# Nanobody mutations against a Paracoccus thermonuclease family protein

A methionine on a β-strand marks this site on the target, a thermonuclease family protein from Paracoccus. With a valine and an isoleucine, it forms a hydrophobic patch bordered by charged residues. All structures and effects described here are computed by a structure prediction model, and real binding may differ.

Target sequence: MPTEVAAPATPSRFDFAGQVTRVVDGDTFWINGQRSRVRVWGLDAPEIGNAGGSTATAQLAGLVSGHSVQCRMRDVDRYGRIVGQCWLPDGRDIAATMMISSGTAREYCRFSGNYYGTC

Starting nanobody: QVQLVESGGGLVQAGGSLRLSCAASGFTFSRGLNYWYRQAPGKEREWVAAIMPGEAWTRYADSVKGRFTISRDNAKNTVYLQMNSLKPEDTAVYYCNVWLPTSSGILGTYWGQGTQVTVSA

Numbering runs sequentially along each chain rather than by an antibody scheme, and residues belong to the binder unless marked as the target's. Initially, Leu33 in CDR1 covers the patch (target Met73, Val76 and Ile82), CDR2 lies beside target Asp75, and CDR3 reaches target Phe16 and Ala17. Each step is compared with the best design so far, from which it is made.

## Step 1: p.Arg59Pro + p.Ser104Thr + p.Ile106Val + p.Leu107Phe

Predicted affinity decreases sharply. Proline cannot replace the salt bridge from CDR2's Arg59 to target Asp75, and phenylalanine adds bulk where CDR3's Leu107 meets target Phe16 and Met73. No reliable pose emerges, so the cause is uncertain.

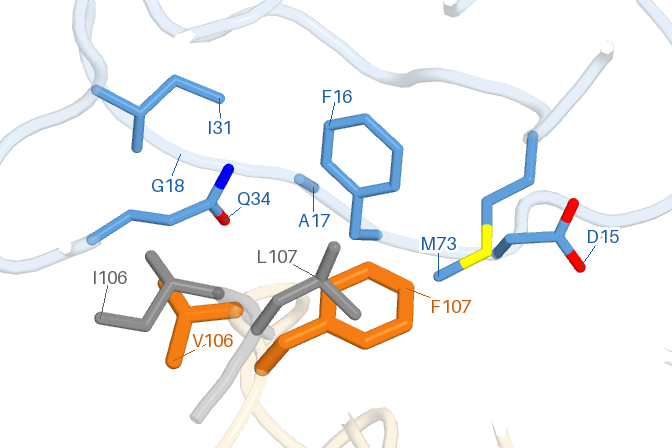
Mutations p.Leu107Phe + p.Ile106Val on the earlier pose, with old side chains gray, new ones orange, and target residues, including Phe16 and Met73, blue. In every panel, a dashed line is a polar contact in that particular model; some don't hold up in repeat predictions, and the text doesn't count them.

## Step 2: p.Arg31Phe + p.Tyr35Val + p.Ala50Val

This set is predicted to be very damaging. Tyr35 in CDR1 hydrogen-bonds to the backbone of target Gly80, which a valine side chain cannot do. That loss may matter, though the model cannot place the variant confidently.

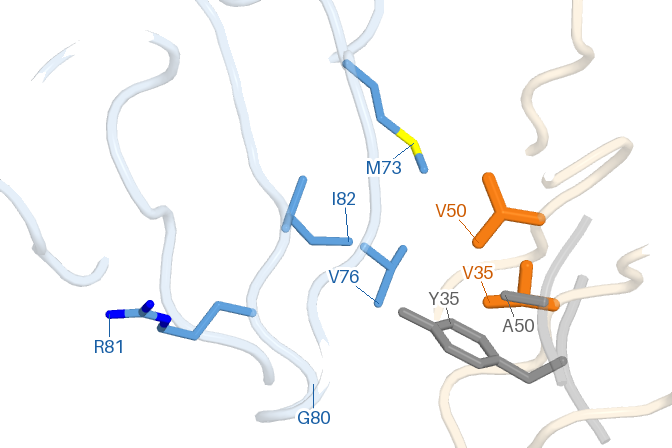
Mutations p.Tyr35Val + p.Ala50Val near target Val76 and Gly80.

## Step 3: p.Tyr35Phe + p.Ala50Ile + p.Pro101Arg + p.Leu107Tyr

A large decrease in predicted affinity follows. Phe35 keeps the ring but lacks the hydroxyl for target Gly80, while Ile50 and Tyr107 enlarge side chains already touching the target. Without a dependable pose, crowding is only a possibility.

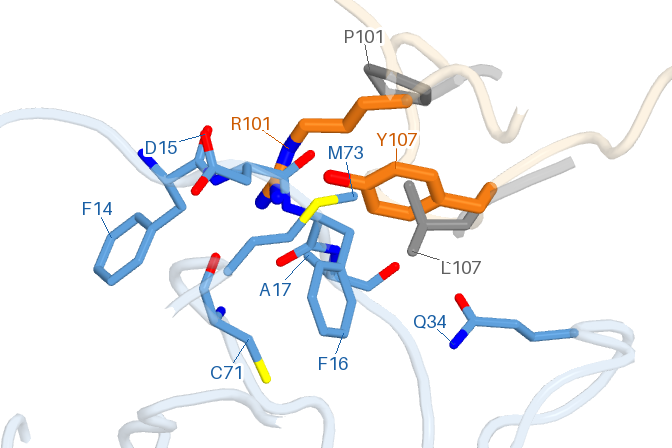
Mutations p.Leu107Tyr + p.Pro101Arg on the earlier pose, beside target Asp15, Phe16 and Met73.

## Step 4: p.Tyr35Trp + p.Trp57Leu + p.Leu107Gly

The combination is predicted to be very harmful. Glycine removes the side chain resting on target Phe16 and Met73, and tryptophan may fit poorly beside target Gly80. The binder's placement is unresolved.

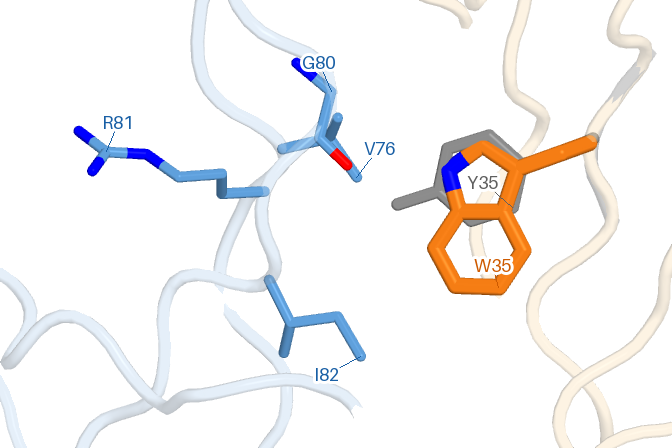
Mutation p.Tyr35Trp on the earlier pose, with target Val76, Gly80 and Ile82.

## Step 5: p.Met52Leu + p.Trp57Lys + p.Thr109Glu

Predicted affinity increases, and all three mutations are carried forward. In CDR2, Leu52 keeps methionine's contacts with target Met73 and Asp75 and adds target Arg74. Where Trp57 only grazes target Arg74, Lys57 hydrogen-bonds to its backbone and forms a salt bridge with target Asp75. A flexible cation plausibly suits this acidic spot. Glu109 makes no steady contact here.

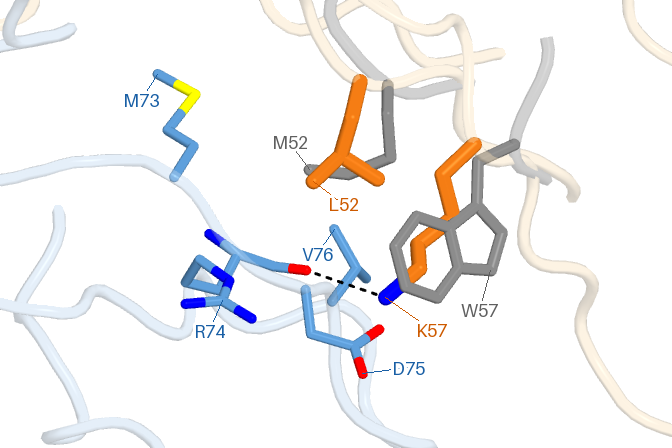
Mutations p.Met52Leu + p.Trp57Lys along target Met73 to Val76.

## Step 6: p.Tyr35Ile + p.Ile106Leu + p.Leu107Phe

These mutations are predicted to be strongly damaging. The pose shifts: Ile35 touches target Ile82 instead of bonding to target Gly80, and position 106 loses its backbone bond to target Ala17. Framework Trp47 also loses its bond to the backbone of target Arg78. New hydrophobic contacts apparently fail to compensate.

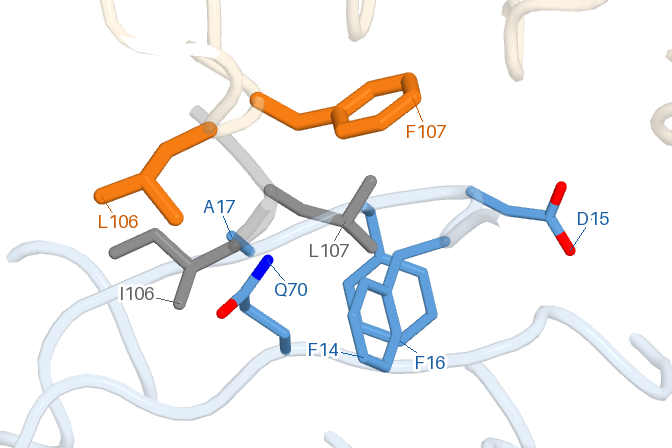
Mutations p.Leu107Phe + p.Ile106Leu near target Phe14, Phe16 and Gln70, with the old binder laid onto the new pose.

## Step 7: p.Arg31Ser + p.Tyr35Ile + p.Arg59Ser

Modelled affinity falls steeply. Ile35 holds none of tyrosine's contacts, and Ser59 trades the salt bridge with target Asp75 for a bond to the backbone of target Val76. Both side chains seem too short to reach the former partners.

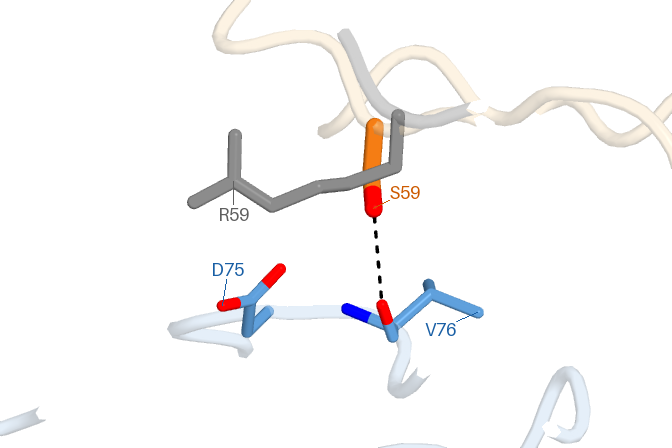
Mutation p.Arg59Ser beside target Asp75 and Val76.

## Step 8: p.Asn34Met + p.Gly54Arg + p.Ala56Gly + p.Trp99Leu

This set is predicted to be advantageous, and all four mutations are kept. Unlike glycine, Arg54 in CDR2 reaches the target, forming a salt bridge with its Asp15 and a bond to its Met73 backbone, despite nearby target Arg72. In CDR3, the smaller Leu99 retains only target Arg35, perhaps making room for the new hydrogen bonds from Tyr37 and Asn97 to that arginine. Ile106 loses its bond to target Ala17, and positions 34 and 56 remain without steady contacts.

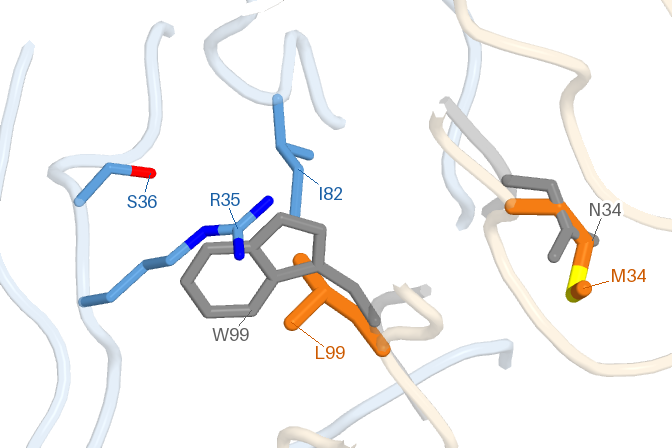
Mutations p.Trp99Leu + p.Asn34Met with target Arg35, Ser36 and Ile82.

## Step 9: p.Lys57Arg + p.Leu99Glu + p.Ser104Asp

Predicted affinity decreases. Glu99 gains a salt bridge with target Arg35, but Arg57 lacks lysine's bridge to target Asp75, and Trp47 loses its hydrogen bond. The new ion pair may not repay those losses and the cost of stripping water from glutamate.

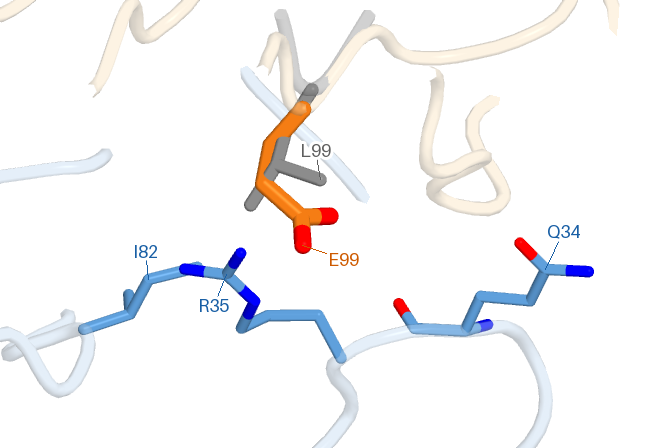
Mutation p.Leu99Glu near target Gln34, Arg35 and Ile82.

## Step 10: p.Arg54Pro + p.Asn97Arg + p.Gly105Tyr + p.Leu107Phe

Together these are predicted to be highly harmful. Pro54 gives up the bridge to target Asp15, and positions 97 and 37 stop bonding to target Arg35, possibly because Arg97 repels it. Extra aromatic packing by Tyr105 and Phe107 appears insufficient.

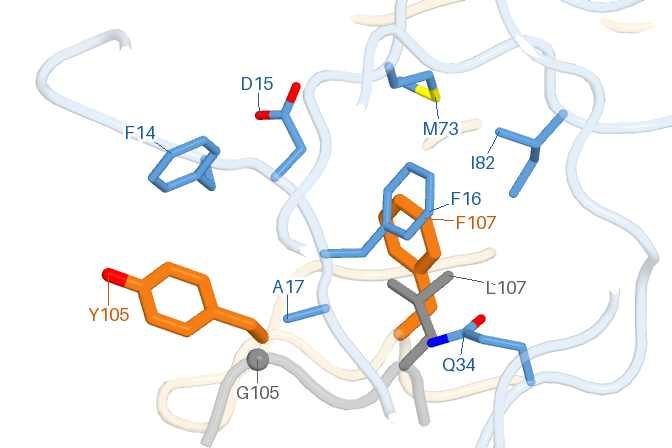
Mutations p.Leu107Phe + p.Gly105Tyr beside target Phe14, Phe16 and Met73.

## Step 11: p.Arg31Trp + p.Leu52His + p.Gly105Val + p.Glu109Ala

Expected affinity decreases greatly. Alanine removes a salt bridge that Glu109 by now makes with target Arg35, and histidine puts a polar ring where Leu52 covers target Met73 and Val76. Either could contribute, but there is no trustworthy pose to check.

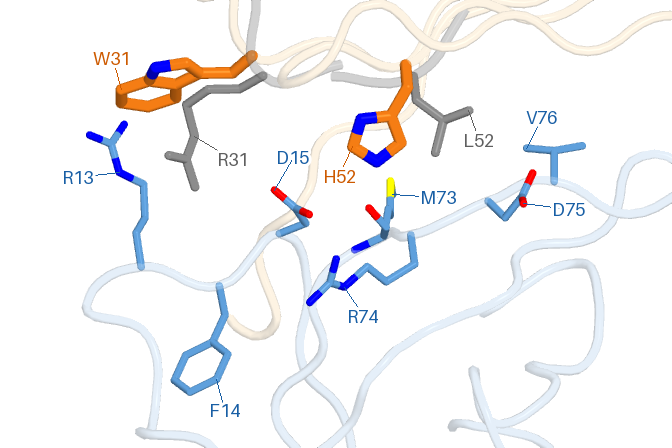
Mutations p.Leu52His + p.Arg31Trp on the earlier pose, near target Arg13, Met73 and Val76.

## Step 12: p.Arg54Asn + p.Lys57Arg + p.Gly105Leu + p.Glu109Gln

The change is predicted to be damaging. Neutral amides at 54 and 109 forfeit the bridges to target Asp15 and Arg35, and Arg57 drops the bond to target Arg74. These losses probably outweigh Leu105's added packing against target Phe16 and Ala17.

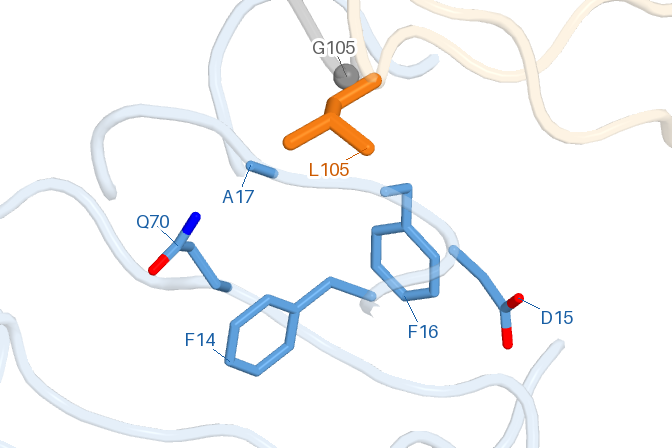
Mutation p.Gly105Leu with target Phe16 and Ala17.

## Step 13: p.Thr102Asn + p.Ser104Thr + p.Gly108Asn

These CDR3 mutations are predicted to be helpful and join the best design so far. The new residues hardly touch the target, so their own contacts do not explain the gain. They may adjust the loop's shape: the backbones of Leu107 and Glu109 now bond to target Gln34, and Ile106 meets target Asn32, although Arg54 loses its bond to target Met73.

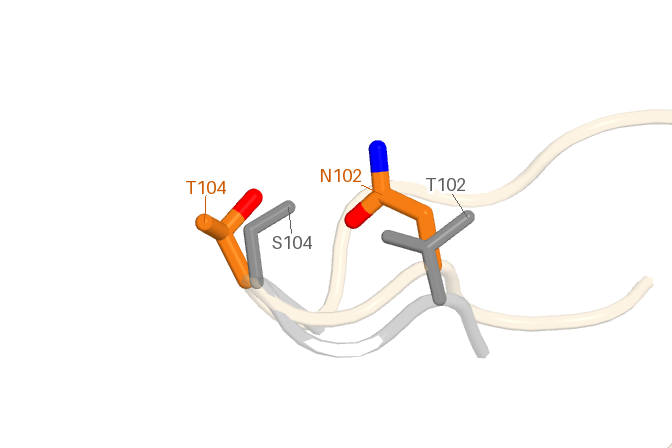
Mutations p.Ser104Thr + p.Thr102Asn, with no target residue near enough to draw.

## Step 14: p.Leu33Lys + p.Tyr35Gln + p.Arg54His

Here predicted affinity decreases. Lys33 takes over bonding to target Gly80 from position 35, but abandons target Val76 and Ile82, which likely prefer leucine. His54 replaces the salt bridge with hydrogen bonds to target Asp15 and Arg72.

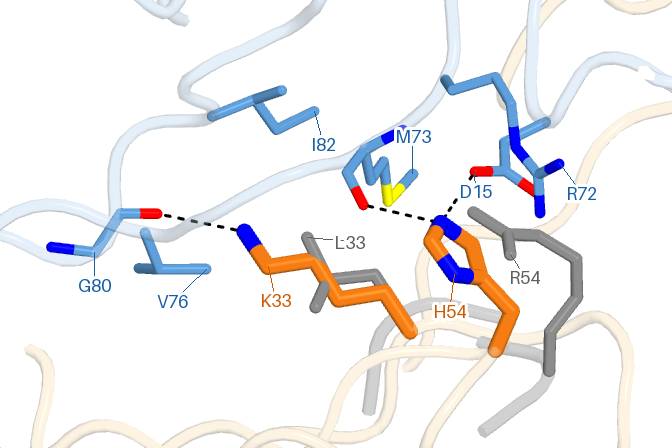
Mutations p.Arg54His + p.Leu33Lys with target Asp15, Arg72, Met73 and Gly80.

## Step 15: p.Tyr35Glu + p.Leu52His + p.Pro53Trp

The result is a large predicted loss of affinity. Glu35 only brushes target Gly80, and its carboxylate cannot donate a hydrogen bond. Of leucine's partners, His52 keeps only target Met73, while Trp53 adds bulk without finding new ones.

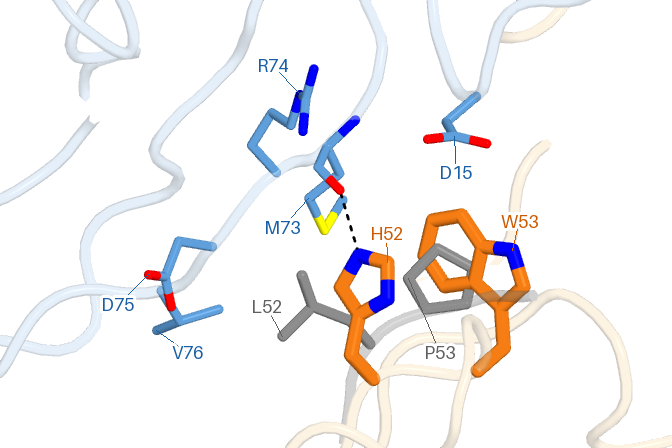
Mutations p.Leu52His + p.Pro53Trp near target Asp15 and Met73.

## Step 16: p.Leu33Lys + p.Tyr35Met + p.Leu99Thr

This trio is predicted to be severely damaging. Lys33 touches only target Met73, Met35 lacks the bond to target Gly80, and both Thr99 and Tyr37 lose contact with target Arg35. The patch and its rim seem to suffer together.

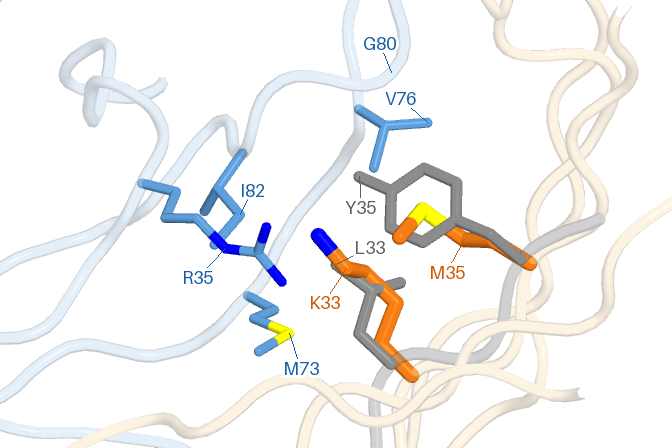
Mutations p.Leu33Lys + p.Tyr35Met with target Met73, Val76 and Gly80.

## Step 17: p.Leu33Ser + p.Leu52Asn + p.Pro53Lys

Predicted affinity drops sharply. Three nonpolar residues touching target Met73 become polar or charged, probably leaving the patch without a matching surface, though no convincing pose is available to confirm this.

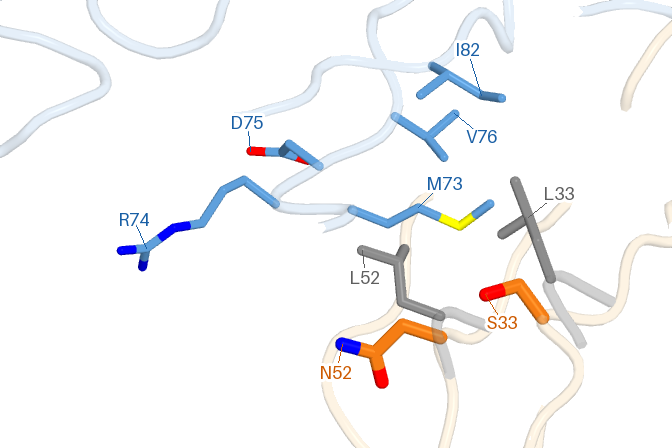
Mutations p.Leu52Asn + p.Leu33Ser on the earlier pose, over target Met73, Val76 and Ile82.

## The resulting design

The best design overall combines the mutations of steps 5, 8 and 13, and its predicted affinity is far above that of the start.

Final sequence: QVQLVESGGGLVQAGGSLRLSCAASGFTFSRGLMYWYRQAPGKEREWVAAILPREGKTRYADSVKGRFTISRDNAKNTVYLQMNSLKPEDTAVYYCNVLLPNSTGILNEYWGQGTQVTVSA

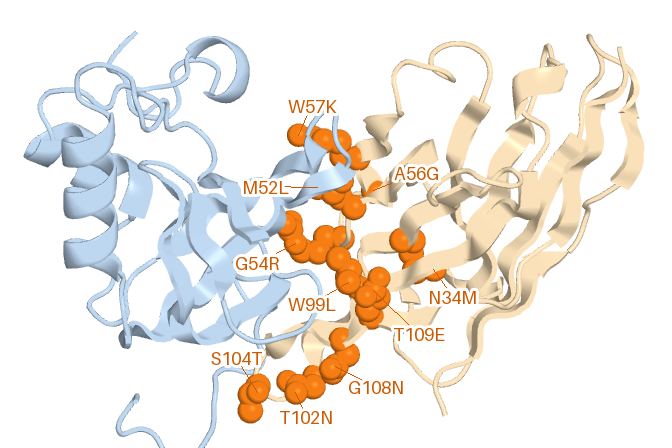
The whole final complex, with the target pale blue, the binder pale orange and the mutated side chains as orange spheres.

## What this target wants

No mutation is tested alone, so the preferences at each position are inferences. At the centre, the predictions favor nonpolar Leu33, Ala50, Leu52, Pro53 and Leu107 over target Met73, Val76, Ile82 and Phe16. Beside them, they favor aromatics that donate hydrogen bonds: Tyr35 and Trp47 engage the backbone of target Gly80 and Arg78, and every variant replacing Tyr35 fares worse.

Around the rim, they favor complementary charge, with Arg54 at target Asp15, Lys57 and Arg59 along target Arg74 and Asp75, and Asp62 at target Arg78. Target Arg35 is best surrounded by Tyr37, Asn97, Leu99 and Glu109, while the CDR3 backbone pairs with target Ala17 and Gln34.

The predictions argue against replacing Tyr35, putting polar side chains at 33 or 52, and giving up rim salt bridges for extra hydrophobic bulk in CDR3.